# Side-chain edits in a minibinder against a phage dUTPase

The target is dUTPase from unclassified Caudoviricetes.

Target sequence: MIEMNANLEEFFKKQQELDTFILESKGLELDNYRKNQLTLALFDEVCELLNKTRVHKFWSNKGMDEKAVLIEEYVDTWHFLLSVGNSLGVCTEHSGIISNRTFVEQFRAILFTMNDVFTPIGWTLVVSYWKGLGHMLGFTDDEVKDAYNRKYEINIQRQKEGY

Starting minibinder: SSFEGLSPEEIEALKEESKGIAKALKGLAKWVKKKAEEAGGETAKDYEEIADEFLDLKDNVEDNPNLLEDLKKLKDKLEAVEQ

The two are predicted to dock like this:
Amino acid sequence: MIEMNANLEEFFKKQQELDTFILESKGLELDNYRKNQLTLALFDEVCELLNKTRVHKFWSNKGMDEKAVLIEEYVDTWHFLLSVGNSLGVCTEHSGIISNRTFVEQFRAILFTMNDVFTPIGWTLVVSYWKGLGHMLGFTDDEVKDAYNRKYEINIQRQKEGY
Amino acid sequence: SSFEGLSPEEIEALKEESKGIAKALKGLAKWVKKKAEEAGGETAKDYEEIADEFLDLKDNVEDNPNLLEDLKKLKDKLEAVEQ
């Protein structure tokens, strides 16, 4: 049996270290207000990827951006998804991989479920659709892990520099 | 309903999505069973009931027109147990 599960379990710890560093440096806690800010950040990141795919722009002949550009936006959303997962105590190991026939329906499913992302059910569904989107865009587990690690190093360095 | 008047391709796509949702619900049941083991006592019974409900939903995703309503009820139950 070939297992294509993007097991991002190792990244939960890295993300928690980054989140803890950020919250402590700013004197903040993950209260309801910050959770609402995170939910908005997730909507924003999903829409940034959507904009680069252009699958919603029936009035345009411009195609998707290059894969290297798309994977950077894709991974930015993973940072926030892992932050939410840490707060819930869930894990990606037991999520599914859910793909729709079209990108339009995939993004609609993600946005429909996103408002409940701070619940175990909502988070699991969003993550399952997000994994499905990565598959539909042709990303491998190694590519996603490599992109996540590169972005993590950038984010850590920025926090050390007072960003 | 969203099933009426669908092409064979649309029906196949819905079956694939339903299969993915069922796997996610199975994963949630497993996660809830771990919570039950950690909790013990009467709280463990509440978690076990929720896990069983996820497994029941998992088996009927494709044929359940009330899936979203049922998921909302399970969300509320889980929140109540985790207070």

All structures and outcomes here are computed predictions, and none has been tested by experiment.

## Round 1: L28H/W31F/E82I

Evaluated L28H/W31F/E82I. This binder is predicted to bind far more weakly than the running best, the starting design. In binder helix 1, Leu28 lies against target Pro120, Ile121 and Thr124, while Trp31 covers target Val90 and Pro120 and hydrogen-bonds to the Gly89 backbone. Binder Glu82, in helix 3, has no lasting contact. The variant cannot be placed reliably. Histidine adds polarity to a hydrophobic patch and phenylalanine lacks tryptophan's hydrogen-bond donor, so either could contribute.

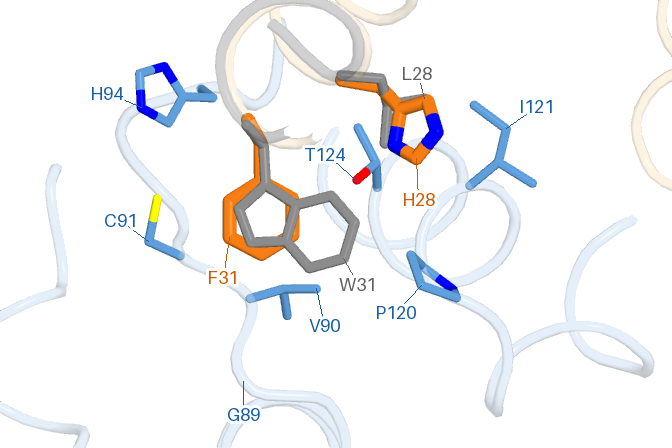
W31F and L28H near target Gly89, Val90, Pro120 and Ile121, with old side chains gray, new ones orange and target residues blue. In every panel, a dashed line is a polar contact in that particular model; the text follows the consensus of the predictions, so the two can differ.

## Round 2: K23D

K23D vs. the running best in predicted binding: advantage to the variant. In binder helix 1, Lys23 grazes target His94, Ser95 and Gly96, and aspartate still only brushes His94 and Gly96. Elsewhere, binder Glu10 settles against target Arg101. That contact or the charge reversal may help, but the local contacts do not explain the gain. K23D is carried forward.

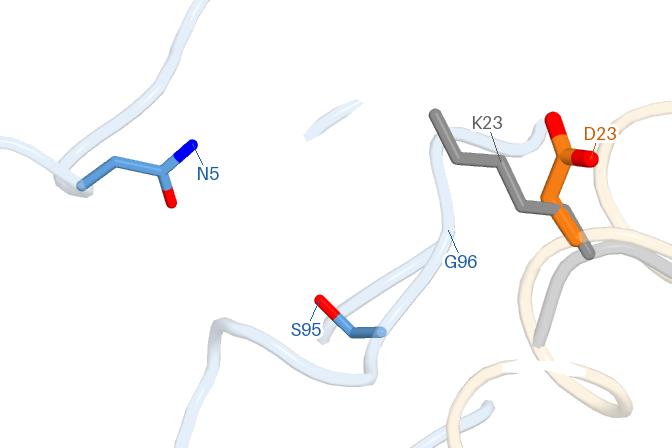
K23D beside target Asn5, Ser95 and Gly96.

## Round 3: E10M/I21V/E79G

According to the prediction, the E10M/I21V/E79G variant binds worse than the running best. Binder Met10 trades glutamate's salt bridge with target Arg101 for contact with Arg108, Ala109 and Phe112. Binder Val21 still meets target Ile98, and Gly79 gives up a faint touch on target Thr119. The binder shifts: its Ser2 and Phe3 reach the target, but its Ala13 leaves target Arg101 and its Glu17 loses a hydrogen bond to target Tyr129. Weaker anchoring of helix 1 is plausible, though no edit is isolated.

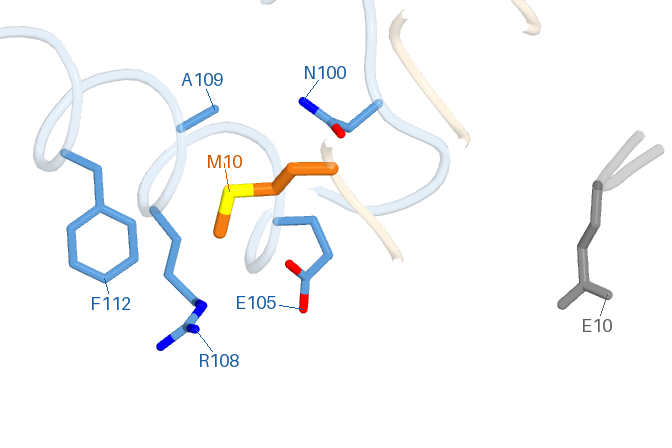
E10M near target Arg108, Ala109 and Phe112, with the old binder laid onto the new pose.

## Round 4: A24M

The A24M variant is expected to bind less strongly than the running best. Binder Ala24, in helix 1, lightly touches target His94, Ser95, Gly96, Thr124 and Ser128. Methionine presses against target Thr124 and Leu125, and helix 3 gains contact with target Ile121. However, binder Glu17 loses target Ile98 and Tyr129, and binder Leu28 loses Ile121. The extra bulk seems to unseat helix 1.

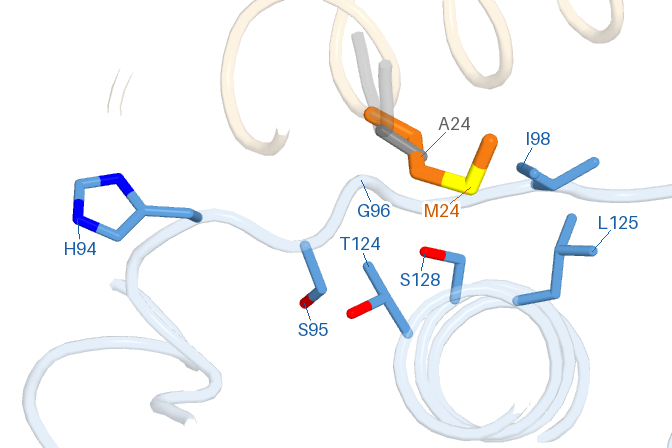
A24M among target His94, Thr124, Leu125 and Ser128.

## Round 5: F54K/L71V/K75L

If F54K/L71V/K75L is introduced, the computed verdict for binding is severe impairment. No dependable pose emerges. Binder Phe54, in helix 2, rests on target Ile121, where lysine would bring charge to a hydrophobic surface. In helix 3, L71V shortens a side chain near target Ile121 and Leu125, and K75L removes a salt bridge to target Asp116. Any of these could matter.

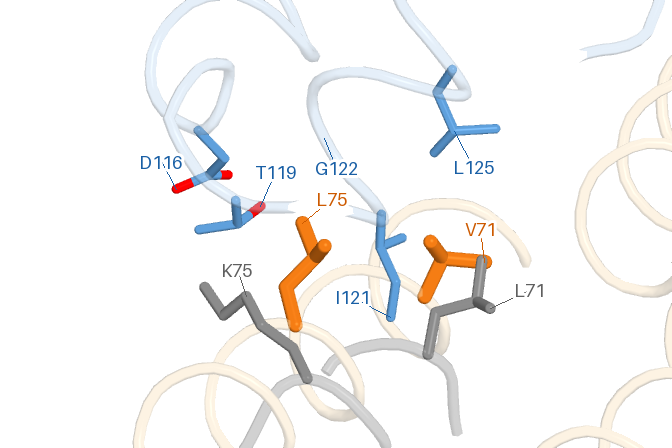
K75L and L71V near target Asp116, Thr119, Ile121 and Leu125.

## Round 6: A13Y/L68F/L74D

Following A13Y/L68F/L74D, the modelled complex shows greatly impaired binding. In the running best, binder Ala13 meets target Arg101, binder Leu68 meets target Phe112, and binder Leu74 skims target Ile121. The variant's placement is uncertain. The aromatic rings may crowd their sites, or aspartate may destabilize helix 3.

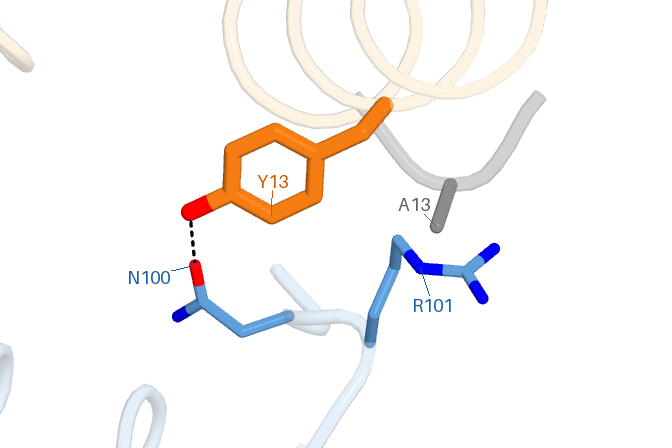
A13Y beside target Asn100 and Arg101.

## Round 7: L71A

Evaluated L71A. This binder is predicted to bind much more weakly than the running best. Binder Leu71 only grazes target Ile121 and Leu125, and alanine keeps just the touch on Ile121. Nearby, binder Lys75 gains contact with Ile121 and loses its salt bridge to target Asp116. Leucine may therefore support the position of helix 3 despite making little direct contact.

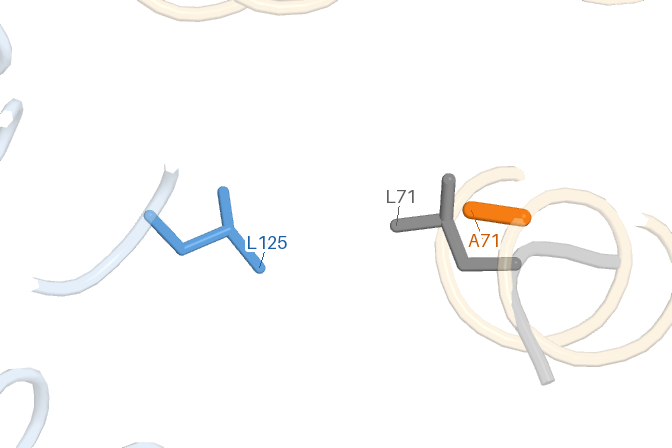
L71A beside target Leu125.

## Round 8: G20A

G20A vs. the running best in predicted binding: a large advantage to the running best. Binder Gly20 lies where helix 1 passes target loop residues Ile97 and Ile98. With alanine, no convincing bound arrangement is found. Having no side chain may let the helix approach this loop closely.

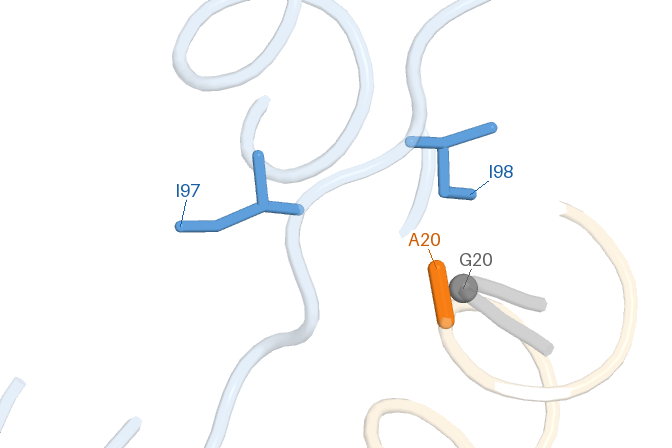
G20A facing target Ile97 and Ile98.

## Round 9: K75Y

According to the prediction, the K75Y variant binds far worse than the running best. Binder Tyr75 keeps lysine's contact with target Thr119 and adds Ile121, but cannot form the salt bridge to target Asp116. The charge pair appears to be worth more than the added hydrophobic contact.

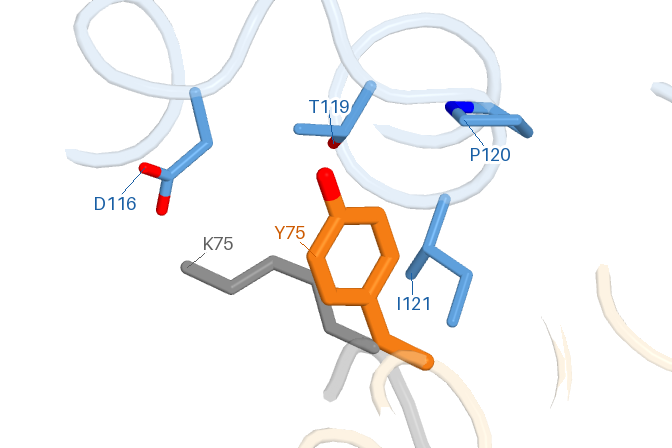
K75Y near target Asp116, Thr119, Pro120 and Ile121.

## Round 10: A24Q/G27Q/L28S

The A24Q/G27Q/L28S variant is expected to bind much less strongly. It has no trustworthy pose. Binder Ala24 and Gly27 are small residues skirting target His94, and binder Leu28 lies against target His94, Pro120, Ile121 and Thr124. The glutamines may crowd this face of helix 1 while serine strips away hydrophobic surface.

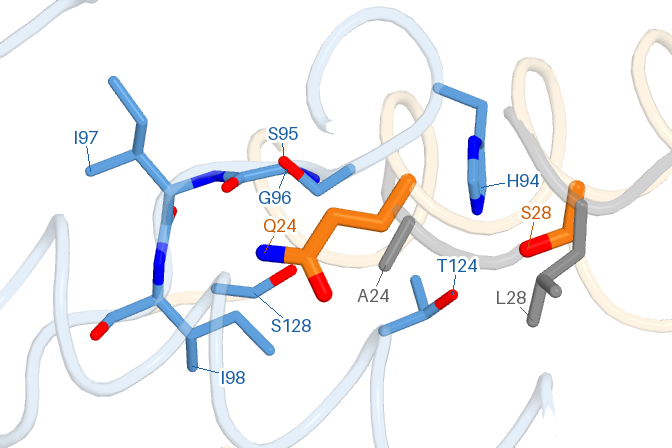
A24Q and L28S near target His94, Gly96 and Thr124, with the variant laid onto the earlier design's pose.

## Round 11: F54L/L68R/E82M

If F54L/L68R/E82M is introduced, the computed verdict for binding is improvement. Binder Met82 reaches target Pro120, whereas glutamate had no stable partner. Binder Arg68 keeps leucine's contact with target Phe112, and binder Leu54 draws back to a light touch on target Ile121. Binder Lys75 also packs against target Asp116, although binder Glu17 and Leu28 lose target Ile98 and Thr124, respectively. Covering the proline ring is a plausible benefit, but the credit belongs to the set. All three edits are carried forward.

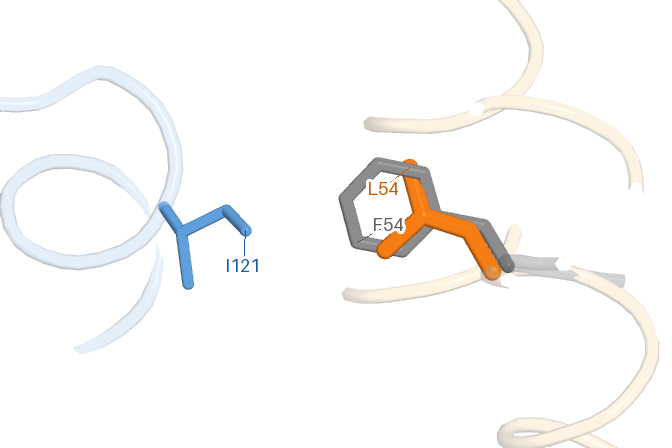
F54L beside target Ile121.

## Round 12: I21Q/K26P/M82R

Following I21Q/K26P/M82R, the modelled complex shows essentially unchanged binding. Binder Gln21 keeps target Ile98, adds Leu125 and hydrogen-bonds to Tyr129. Binder Arg82 still lies on target Pro120, and binder position 26 stays off the interface. Binder Lys30 gains a salt bridge to target Glu93. Proline's strain on helix 1 might offset the new contacts. The edits are not kept.

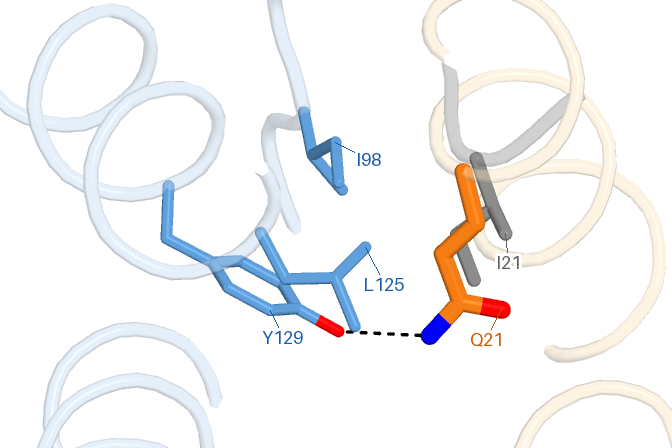
I21Q among target Ile98, Leu125 and Tyr129.

## Round 13: A22G

Evaluated A22G. This binder is predicted to bind about as strongly as the running best. Neither alanine nor glycine at this helix 1 position makes a persistent target contact, which fits the neutral result. The binder keeps Ala22.

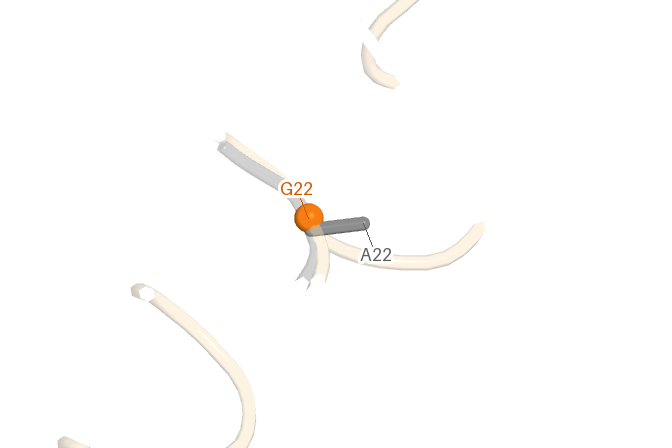
A22G, with no target residue close enough to be drawn.

## Round 14: E9D/E10Q/K30Y

E9D/E10Q/K30Y vs. the running best in predicted binding: roughly a tie. Binder Glu9 and Glu10 only brush target Arg101 in the running best. After the edits, Asp9 falls away from it and Gln10 rests against it. Binder Tyr30, like lysine, merely grazes target His94. These small exchanges seem to matter little together, and none is kept.

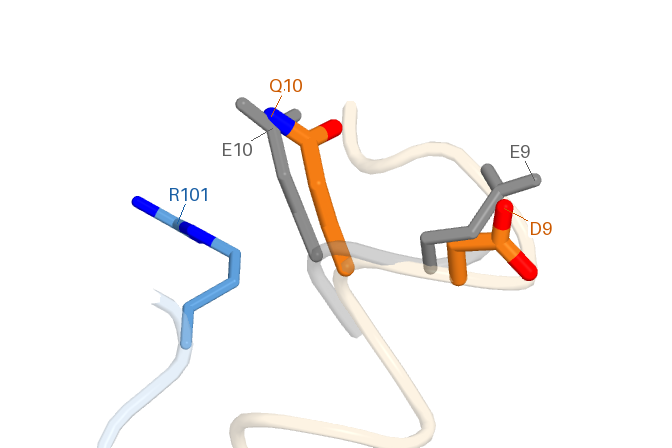
E10Q and E9D beside target Arg101.

## Round 15: E17R/A24K/G27T

According to the prediction, the E17R/A24K/G27T variant binds far worse than the running best. Its position on the target is unresolved. Arginine replaces binder Glu17, which hydrogen-bonds to target Tyr129. Lysine enlarges binder Ala24, and threonine replaces binder Gly27, whose backbone hydrogen-bonds to target His94. Crowding at position 24 would agree with A24M, though the other edits may also hurt.

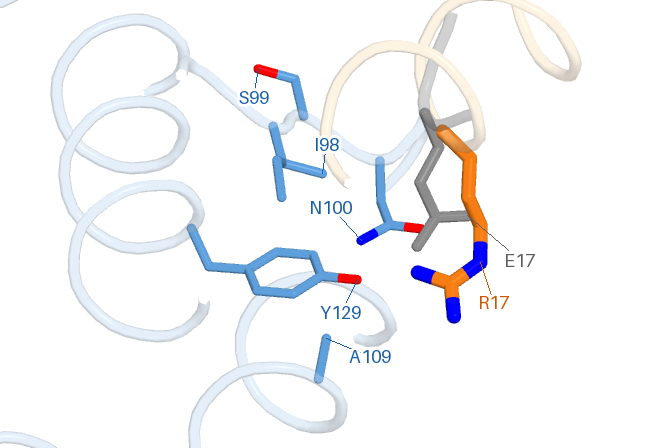
E17R near target Ile98, Asn100 and Tyr129, with the variant laid onto the earlier design's pose.

## Round 16: L14K/K75R/E79M

The L14K/K75R/E79M variant is expected to bind more strongly than the running best. In binder helix 3, Arg75 preserves the salt bridge to target Asp116 and the contact with Thr119. Binder Met79 lies against that threonine, which glutamate hardly reached. Binder position 14 remains off the interface, where lysine may suit solvent better than leucine. Fuller coverage of the target loop may help, but the contributions cannot be separated. All three edits are carried forward.

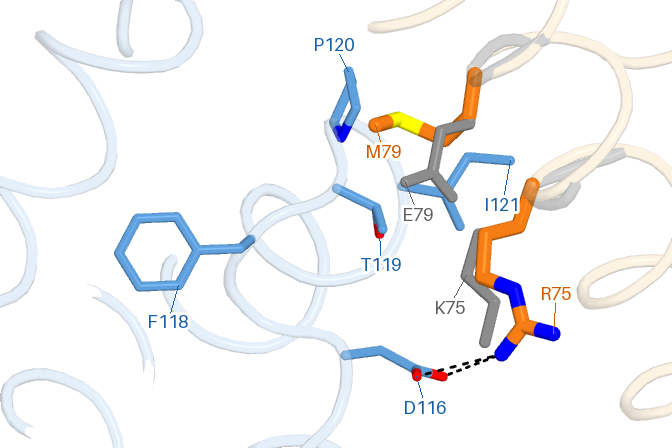
K75R and E79M near target Asp116, Phe118, Thr119 and Pro120.

## Round 17: E9Q/G20N/L28Q

If E9Q/G20N/L28Q is introduced, the computed verdict for binding is impairment. Binder Gln9 still skims target Arg101, and binder Asn20 now leans on target Ile98. Binder Gln28 keeps target Pro120 and Ile121 and hydrogen-bonds to Thr124, but loses His94. Burying polar amides may cost more than the new bond returns. A pose survives here but not with G20A, so size alone cannot explain position 20.

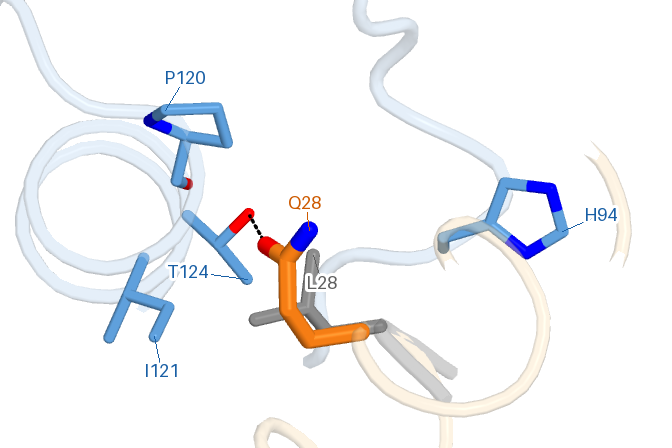
L28Q among target His94, Pro120, Ile121 and Thr124.

## The design with L14K/K23D/F54L/L68R/K75R/E79M/E82M

The best design overall comes from round 16 and is predicted to bind far better than the start, with a confidently modelled interface.

Final sequence: SSFEGLSPEEIEAKKEESKGIADALKGLAKWVKKKAEEAGGETAKDYEEIADELLDLKDNVEDNPNLREDLKKLRDKLMAVMQ

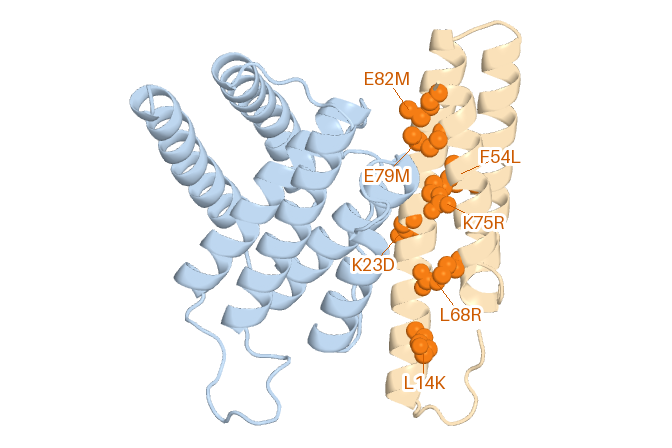
The whole final complex, with the target pale blue, the binder pale orange and side chains that differ from the start as orange spheres.

## What this target wants from a binder

On binder helix 1, the predictions favor hydrophobic Leu28 and Trp31 against target His94 and Pro120, with the tryptophan also bonding to the target's Gly89 backbone. Binder Glu17 supplies a hydrogen-bond acceptor for target Tyr129, Ile21 covers target Ile98, and Glu10 and Ala13 meet target Arg101. Glycine is favored at binder position 20 and alanine at 24, and aspartate beats lysine at 23.

On binder helix 3, they favor a positive side chain at 75 for target Asp116, with leucine retained at 71. Long side chains complete the surface: Arg68 on target Phe112, Met79 on target Thr119, and Leu78 and Met82 on target Pro120.

The predictions argue against enlarging binder residues 20 or 24, trimming 71 or removing the charge at 75. Polar replacements at 28 also look unfavorable, though only combined edits test them. New contacts tend not to improve predicted binding when they displace an existing salt bridge or hydrogen bond.